Designing a nanobody against a CRISPR-associated protein

The target, from an Ignavibacteriota bacterium and possibly a single domain of the protein: MLINISNNHSSSWQTNQLEMAINKYESIVDFDFPRIDPILSEDEINEISEDYYIKIIPYFSNADRFNAVHLMAEPTFTFCLVSKLLKKGIEVISSTTKGEIKNTKEEGEIEFVKFRKYSNF

The starting nanobody: QVQLVESGGGLVQAGGTLKLSCAASGSTSSIILMAWYRQAPGKQRELVASIMKDGKTDYADSVKGRFTISKDNAENTLYLRMNSLKPEDTAVYYCKAITKIGRIVTAYWGQGTQVTVSS

A model of the two together, with the target as the first chain:
């Protein structure tokens, strides 16, 4: 199970990104993208992050081989939520891209490269 | 809830042609992508070709110009036309469908059909 919290729902992903995610995680749940108002305080960011964390946990099952959260959002919210997930042993990933033109369908200048883990080293 | 049944596999000589079919049933309106995968003995399953709901296709480099993916929406059937077959094309070929229902995106697999290419 992959929980997707990013600006794009997985149905709009490039074919290689979608196939790679499905092949590893088997299914994807697209969450609403968090709108982080620039006026919000650190405490309000923590509250929003906690709300997302509570909503994510019920989707994970012991029957799934691999569980992760794909998270690409506002940096302060992202750090807060990644910290909560990693403390619970939940893998968190981001997508890497390159700005070179991929001329397969003339669909833009950004190409998906791979998933990369958020890690505490 | 999608069921996929492949057919059209078999034994063929190198340079020959086969057409694979995959009949989809169940919640077929939720399908956003269909694909053919193959797995040779001792190898990982690999993407052969894919077709999106909008008709956009993609192919593995090893099959470009030889294989053609197509879909009949009225019949809910995916096809793979395989021309100029080579012994290295020998594999079990699997049909895959990716569905979206609400916020949930998931995949369904067929049981596979054997393709054997003799020299």
């Amino acid at each position: 199970m992959l929980i997707n919290i990013s600006n794009n729902h997985s149905s709009s992903w490039q074919t290689n990104q979608l196939e790679m995610a499905i092949n590893k995680y088997e299914s994807i749940v697209d969450f609403d993208f968090p709108r982080i108002d620039p006026i919000l305080s650190e405490d309000e960011i923590n509250e929003i992050s906690e709300d997302y964390y509570i909503k994510i946990i019920p989707y994970f099952s012991n029957a799934d081989r691999f569980n992760a959260v794909h998270l690409m959002a506002e940096p302060t919210f992202t750090f807060c939520l990644v910290s909560k997930l990693l403390k619970k042993g939940i893998e968190v990933i981001s997508s890497t891209t390159k700005g070179e033109i991929k001329n397969t369908k003339e669909e833009g200048e950004i190409e998906f490269v791979k998933f990369r883990k958020y890690s505490n080293f | 809830q999608v069921q996929l049944v492949e057919s059209g596999g078999g034994l063929v000589q190198a340079g020959g042609t086969l057409k694979l079919s995959c009949a989809a049933s169940g919640s077929t309106s939720s399908i956003i992508l269909m694909a053919w995968y193959r797995q040779a003995p001792g190898k990982q399953r690999e993407l052969v070709a894919s077709i999106m709901k909008d008709g956009k296709t993609d192919y593995a480099d090893s099959v470009k110009g030889r294989f053609t993916i197509s879909k009949d929406n009225a019949e809910n059937t995916l096809y793979l036309r395989m021309n100029s077959l080579k012994p290295e094309d020998t594999a079990v070929y699997y049909c895959k469908a990716i569905t979206k229902i609400g916020r949930i995106v998931t995949a369904y697999w067929g049981q596979g059909t054997q393709v054997t290419v003799s020299s």

The site combines a helical face of the target (S11, L18, E19, I22, N23) with a neighbouring strand (S27 to D30). The nanobody meets it mainly through CDR3, helped by I32 in CDR1 and Y37 in the framework. Numbering runs sequentially along each chain, not by an antibody scheme.

Every structure and binding change here is computed, not measured. Each trial mutates the parent, the best nanobody so far, and is compared with it. The parent changes only where stated.

1. Could K100Q boost the binder's affinity for the target? Prediction: No, it likely reduces binding. In CDR3, K100 both hydrogen-bonds to target S11 and rests against it. Glutamine keeps the bond but loses the packing, which suggests that a hydrogen bond alone is not enough here.

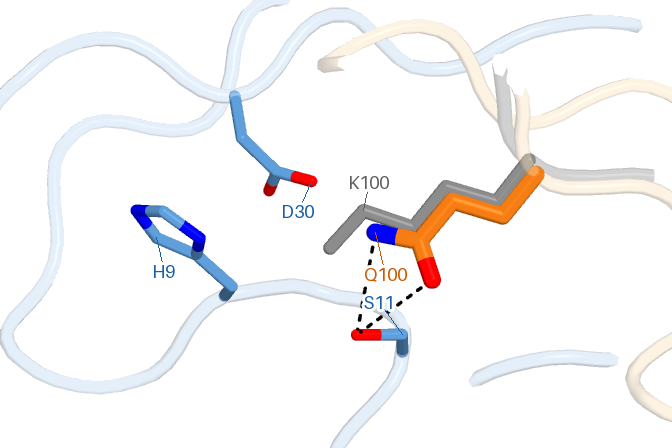
K100Q near target H9, S11 and D30, with the old side chain gray, the new one orange and target residues blue. Throughout, dashed lines are the polar contacts of just the one model drawn; the discussion ignores those that don't recur across predictions.

2. In the computational model, does R103N tighten or loosen the complex? Prediction: It loosens the complex. R103, in CDR3, lies against target V29 and D30 and pairs backbone to backbone with D30. Asparagine keeps its D30 contacts and adds a hydrogen bond to that backbone, but no longer reaches V29. Lost length and positive charge beside an acidic strand may outweigh the extra bond.

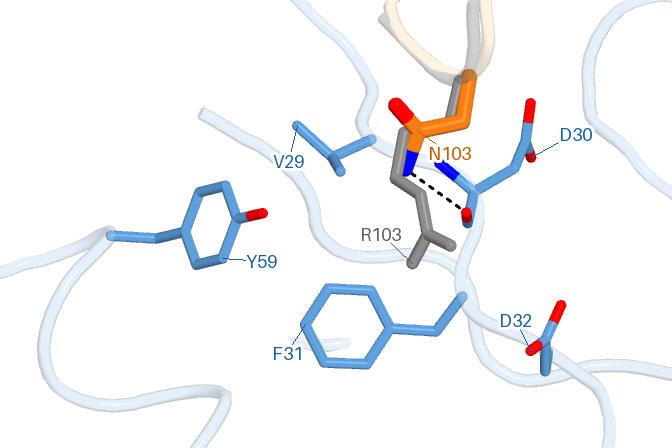
R103N beside target V29, D30, F31 and D32.

3. Is the effect of R103S on affinity enhancing, neutral or detrimental? Prediction: Strongly detrimental. The variant has no reliable docked structure. Serine could in principle make the same backbone bond to target D30, so the arginine side chain itself appears to matter.

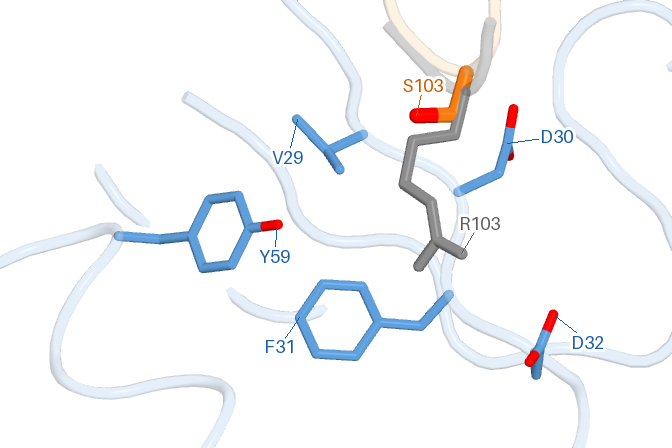
R103S with target V29, D30, F31 and D32.

4. Does the K96R variant bind the target more tightly than the parent? Prediction: No; binding is weaker. K96, at the base of CDR3, forms a salt bridge with target E19 and a hydrogen bond with N23. Arginine only grazes these residues and I22, while binder K100 loses its packing against target S11. The charge is the same, so the larger head group may be a poorer fit.

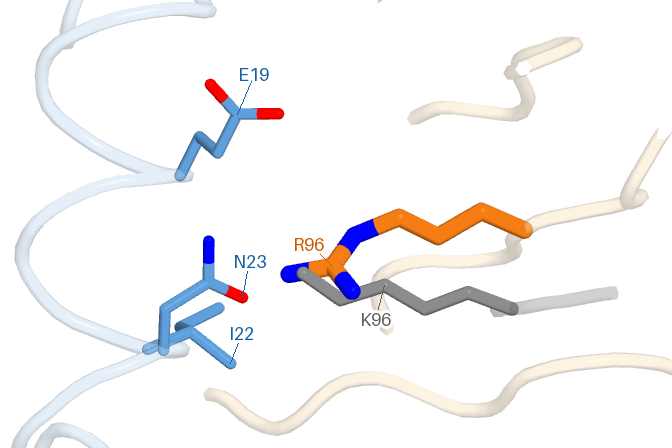
K96R facing target E19, I22 and N23.

5. Is binding preserved, improved or reduced following R103M+A107R? Prediction: Greatly reduced. Methionine removes the charge beside target D30, and arginine adds bulk and charge where A107, in CDR3, only brushes target I22 and E26. No dependable complex emerges, and the two effects cannot be separated.

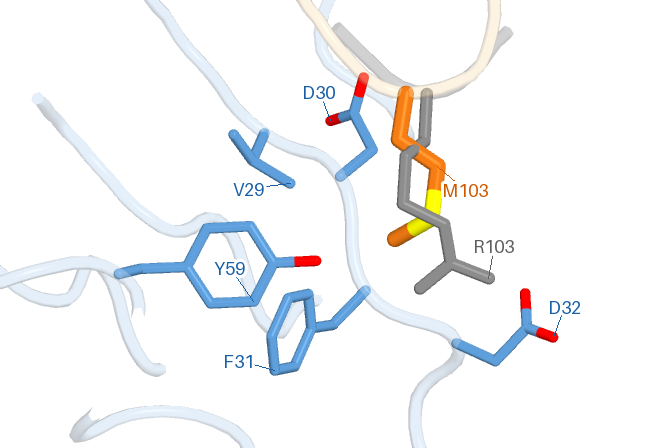
R103M near target V29, D30, F31 and D32.

6. Could K100I strengthen binding to the target? Prediction: No, it likely reduces binding sharply. The binder can no longer be placed with confidence. Isoleucine is branched and nonpolar, with no way to replace lysine's hydrogen bond to target S11. Together with trial 1, this hints that the position needs both packing and a polar tip.

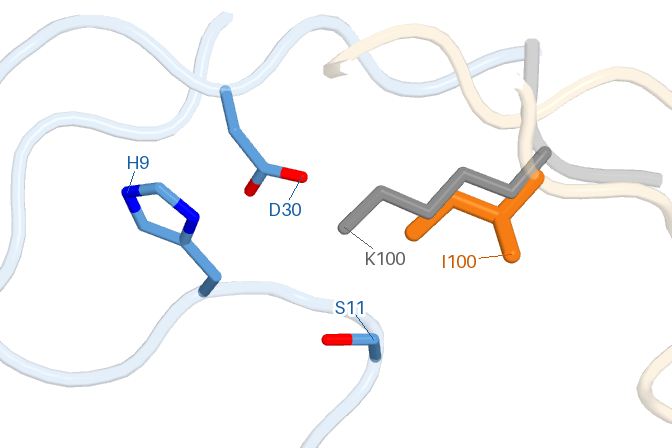
K100I with target H9, S11 and D30.

7. In the model, does S50T+K100Y tighten or loosen the complex? Prediction: It tightens the complex. In CDR2, S50 only skims target T15 and E19, whereas threonine, with its extra methyl, settles against T15. Y100 gives up lysine's hydrogen bond to target S11, but lies against S11 and D30 and hydrogen-bonds to D30.

Nearby contacts shift too. Binder M52 gains target T15, and V105 gains I22 and I28, while binder I32 loses its packing with S11, and I98 with L18 and I22. Neither mutation can be credited alone, and both enter the new parent.

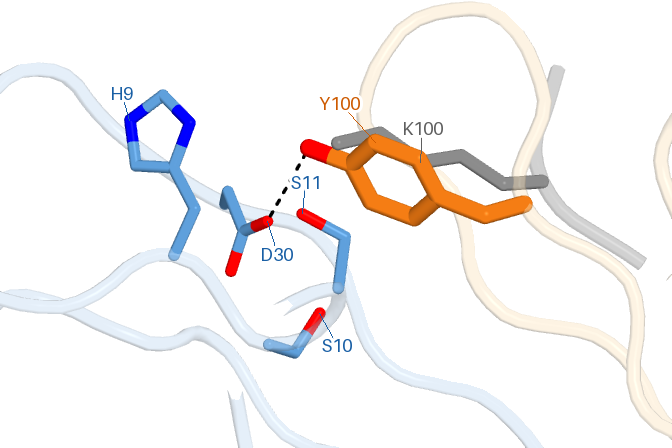
K100Y among target H9, S10, S11 and D30.

8. On this parent, is R103N enhancing, neutral or detrimental for affinity? Prediction: Detrimental. R103 now forms a salt bridge with target D32 as well as lying against D30. Asparagine retains only the backbone bond to D30, again suggesting a need for a long, positive side chain.

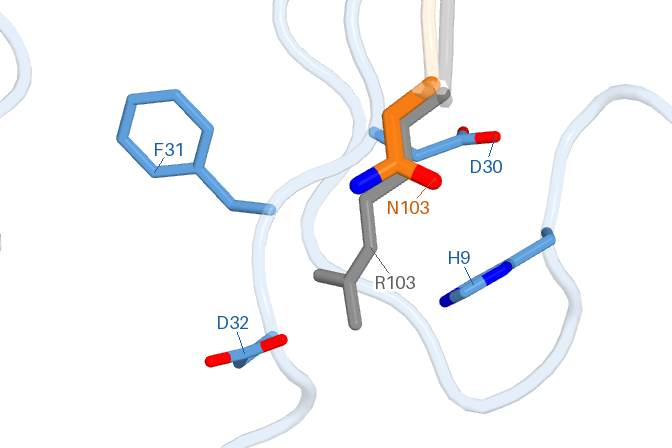
R103N near target H9, D30, F31 and D32.

9. Does the K96R variant of this parent bind more tightly? Prediction: No; binding is weaker. This time arginine keeps both the salt bridge to target E19 and the hydrogen bond to N23. Elsewhere, binder V105 gains target L18 and binder M52 loses target T15. These contacts do not clearly explain the drop, but lysine is favored in both backgrounds.

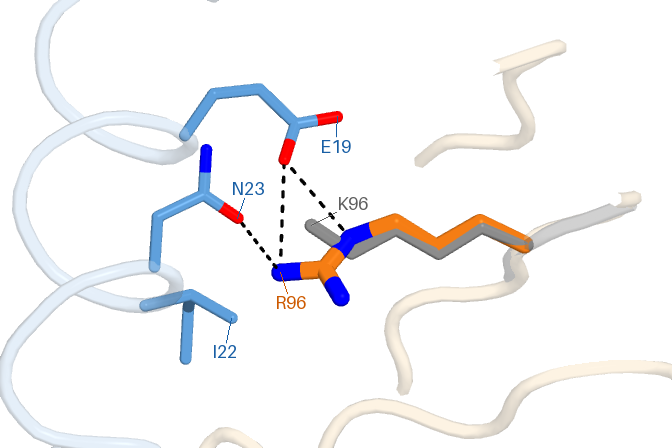
K96R with target E19, I22 and N23.

10. Is binding preserved, improved or reduced following T50R+I98Q? Prediction: Greatly reduced. No credible docked arrangement is found. Arginine may crowd the spot where T50 meets target T15, and glutamine puts a polar group where I98, in CDR3, lightly touches target E19 and I22. Either or both could be responsible.

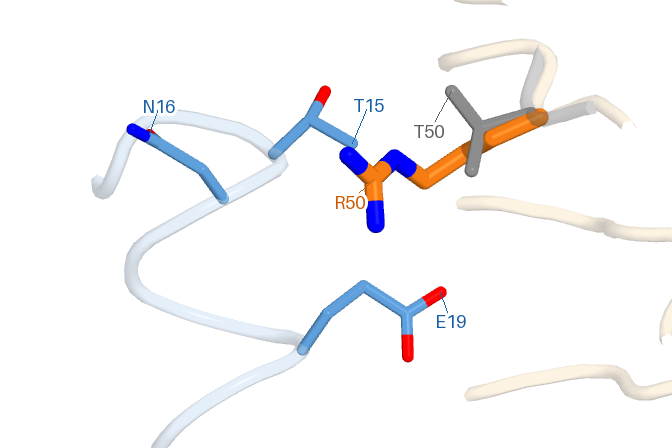
T50R laid onto the parent's pose, near target T15, N16 and E19.

11. Could A107Q boost affinity for the target? Prediction: Yes, it likely boosts binding. Alanine scarcely reaches target I22 and E26, while glutamine lies against I22. Its longer side chain plausibly covers more of that hydrophobic residue without adding charge. A107Q joins the parent.

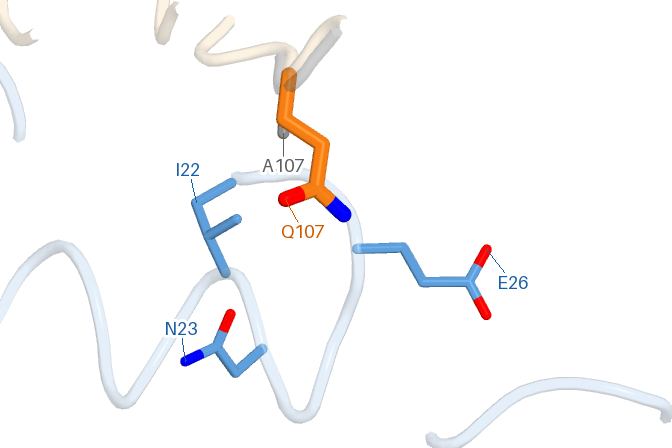
A107Q beside target I22, N23 and E26.

12. In the model, does V105T tighten or loosen the complex? Prediction: It tightens the complex. V105, in CDR3, nestles against target L18, I22 and I28 and pairs with the I28 backbone. Threonine loses L18, keeps the rest and adds a hydrogen bond to target S10. A valine-like shape with a hydroxyl seems to suit this polar edge of a hydrophobic patch. V105T is carried forward.

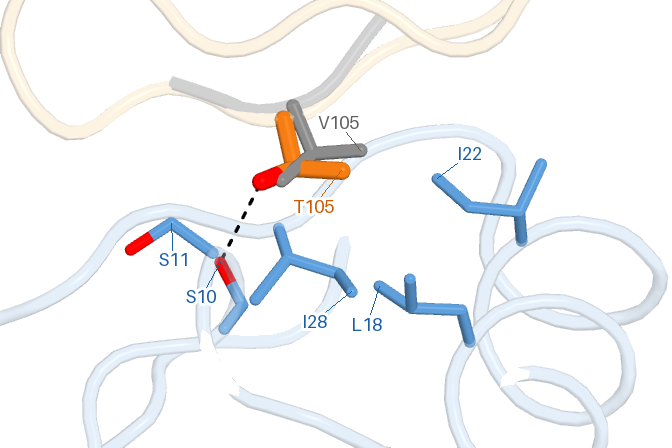
V105T among target S10, S11, L18, I22 and I28.

13. Is the effect of T106Y on affinity enhancing, neutral or detrimental? Prediction: Detrimental. In the parent, T106 of CDR3 makes only glancing contact with target I22, E26 and S27. Tyrosine rests against S27, but binder M52 loses its contact with target T15. The ring may shift the binder enough to cost more than it gains.

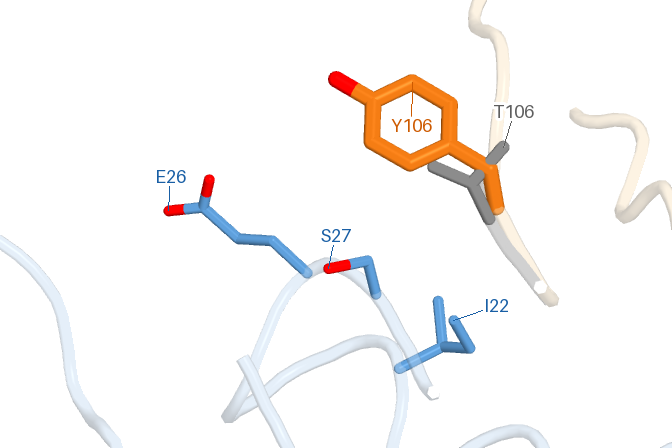
T106Y near target I22, E26 and S27.

14. Does the I32L variant bind more tightly than the parent? Prediction: No, binding is essentially unchanged. In this parent, I32 of CDR1 touches target L18, and leucine touches S11 instead. One modest contact apparently substitutes for another, and the parent keeps isoleucine.

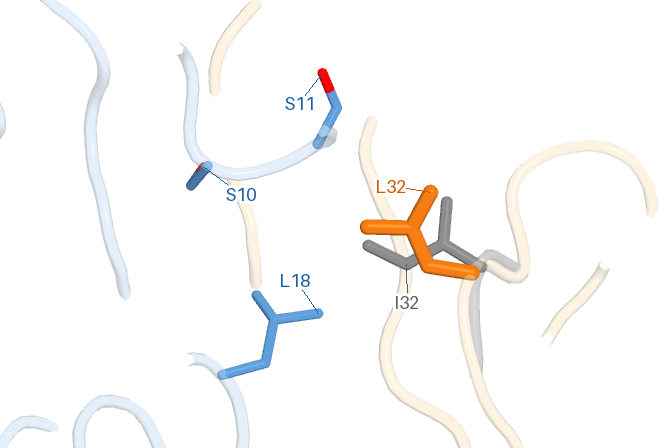
I32L with target S10, S11 and L18.

15. Is binding preserved, improved or reduced following R103K? Prediction: Preserved. Lysine loses the packing against target D30 but keeps the backbone bond to it and the salt bridge with D32. Set beside the asparagine and serine variants, this points to reach and positive charge as the important features. The parent keeps arginine.

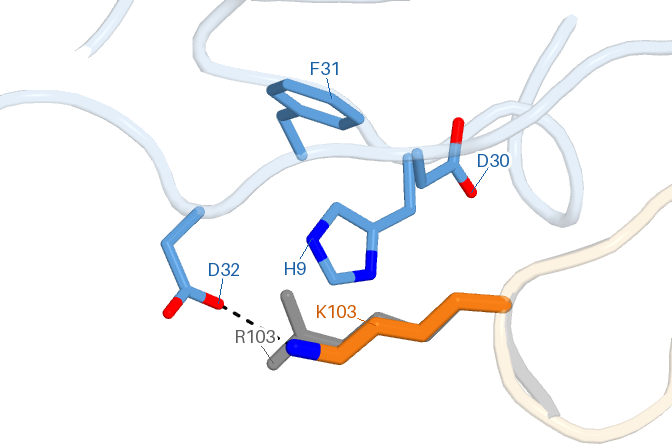
R103K beside target H9, D30, F31 and D32.

16. Could R103L+T105W strengthen binding to the target? Prediction: No, it likely reduces binding sharply. The variant yields no trustworthy complex. Leucine cannot form a salt bridge with target D32, and tryptophan may be too large for threonine's place between target S10, I22 and I28. Their separate costs are unknown.

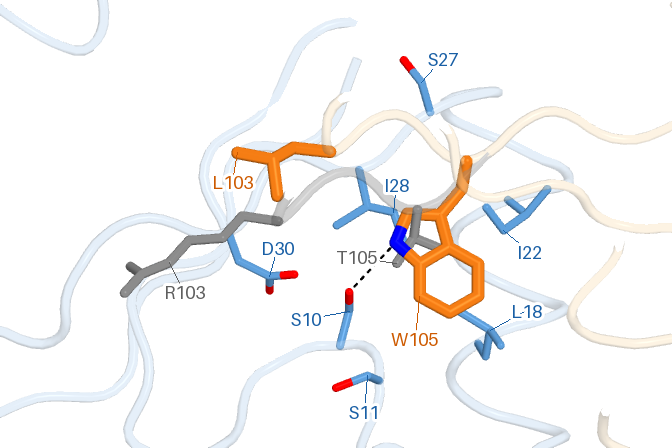
R103L+T105W with target S10, S11, L18, I22, I28 and D30.

17. In the model, does M52R tighten or loosen the complex? Prediction: It tightens the complex. M52, in CDR2, simply leans on target T15. Arginine hydrogen-bonds to T15 and to the backbone of target S11 and W13. Its several donors probably suit the backbone carbonyls there, which methionine cannot engage in this way. M52R is kept.

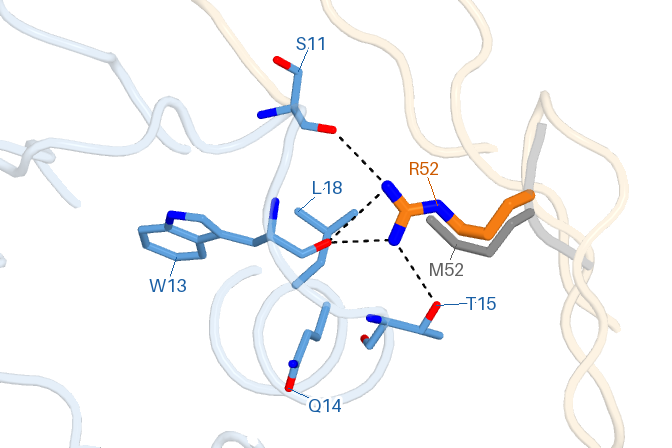
M52R near target S11, W13, Q14, T15 and L18.

The best design carries S50T+M52R+K100Y+V105T+A107Q. It is predicted to bind far better than the starting nanobody, with a confidently modelled interface.

Its sequence: QVQLVESGGGLVQAGGTLKLSCAASGSTSSIILMAWYRQAPGKQRELVATIRKDGKTDYADSVKGRFTISKDNAENTLYLRMNSLKPEDTAVYYCKAITYIGRITTQYWGQGTQVTVSS

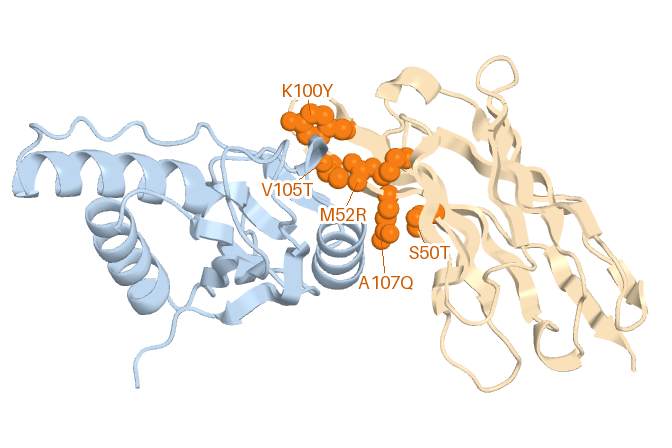
The final complex, with the target pale blue, the binder pale orange and the side chains that differ from the start as orange spheres.

What does this target want from a binder? Along its strand, the predictions favor backbone pairing from binder positions 103 and 105, with arginine or lysine at 103 to reach target D32. At binder position 100 they favor tyrosine, introduced together with T50, which in the final model covers target S11 and hydrogen-bonds to H9 and D30.

On the helical face, they favor lysine at binder position 96 for target E19 and N23, which the unmutated Y37 also engages. The hydrophobic patch of target L18, I22 and I28 is covered by binder I98, T105 and Q107, with the T105 hydroxyl reaching target S10. Around target T15, binder L33 and T50 supply packing and R52 supplies hydrogen bonds. Binder position 32 accepts isoleucine or leucine.

The predictions argue against short, neutral side chains at binder position 103, glutamine or isoleucine at 100, arginine at 96 and tyrosine at 106. They also strongly disfavor R103M+A107R, T50R+I98Q and R103L+T105W, though only as pairs.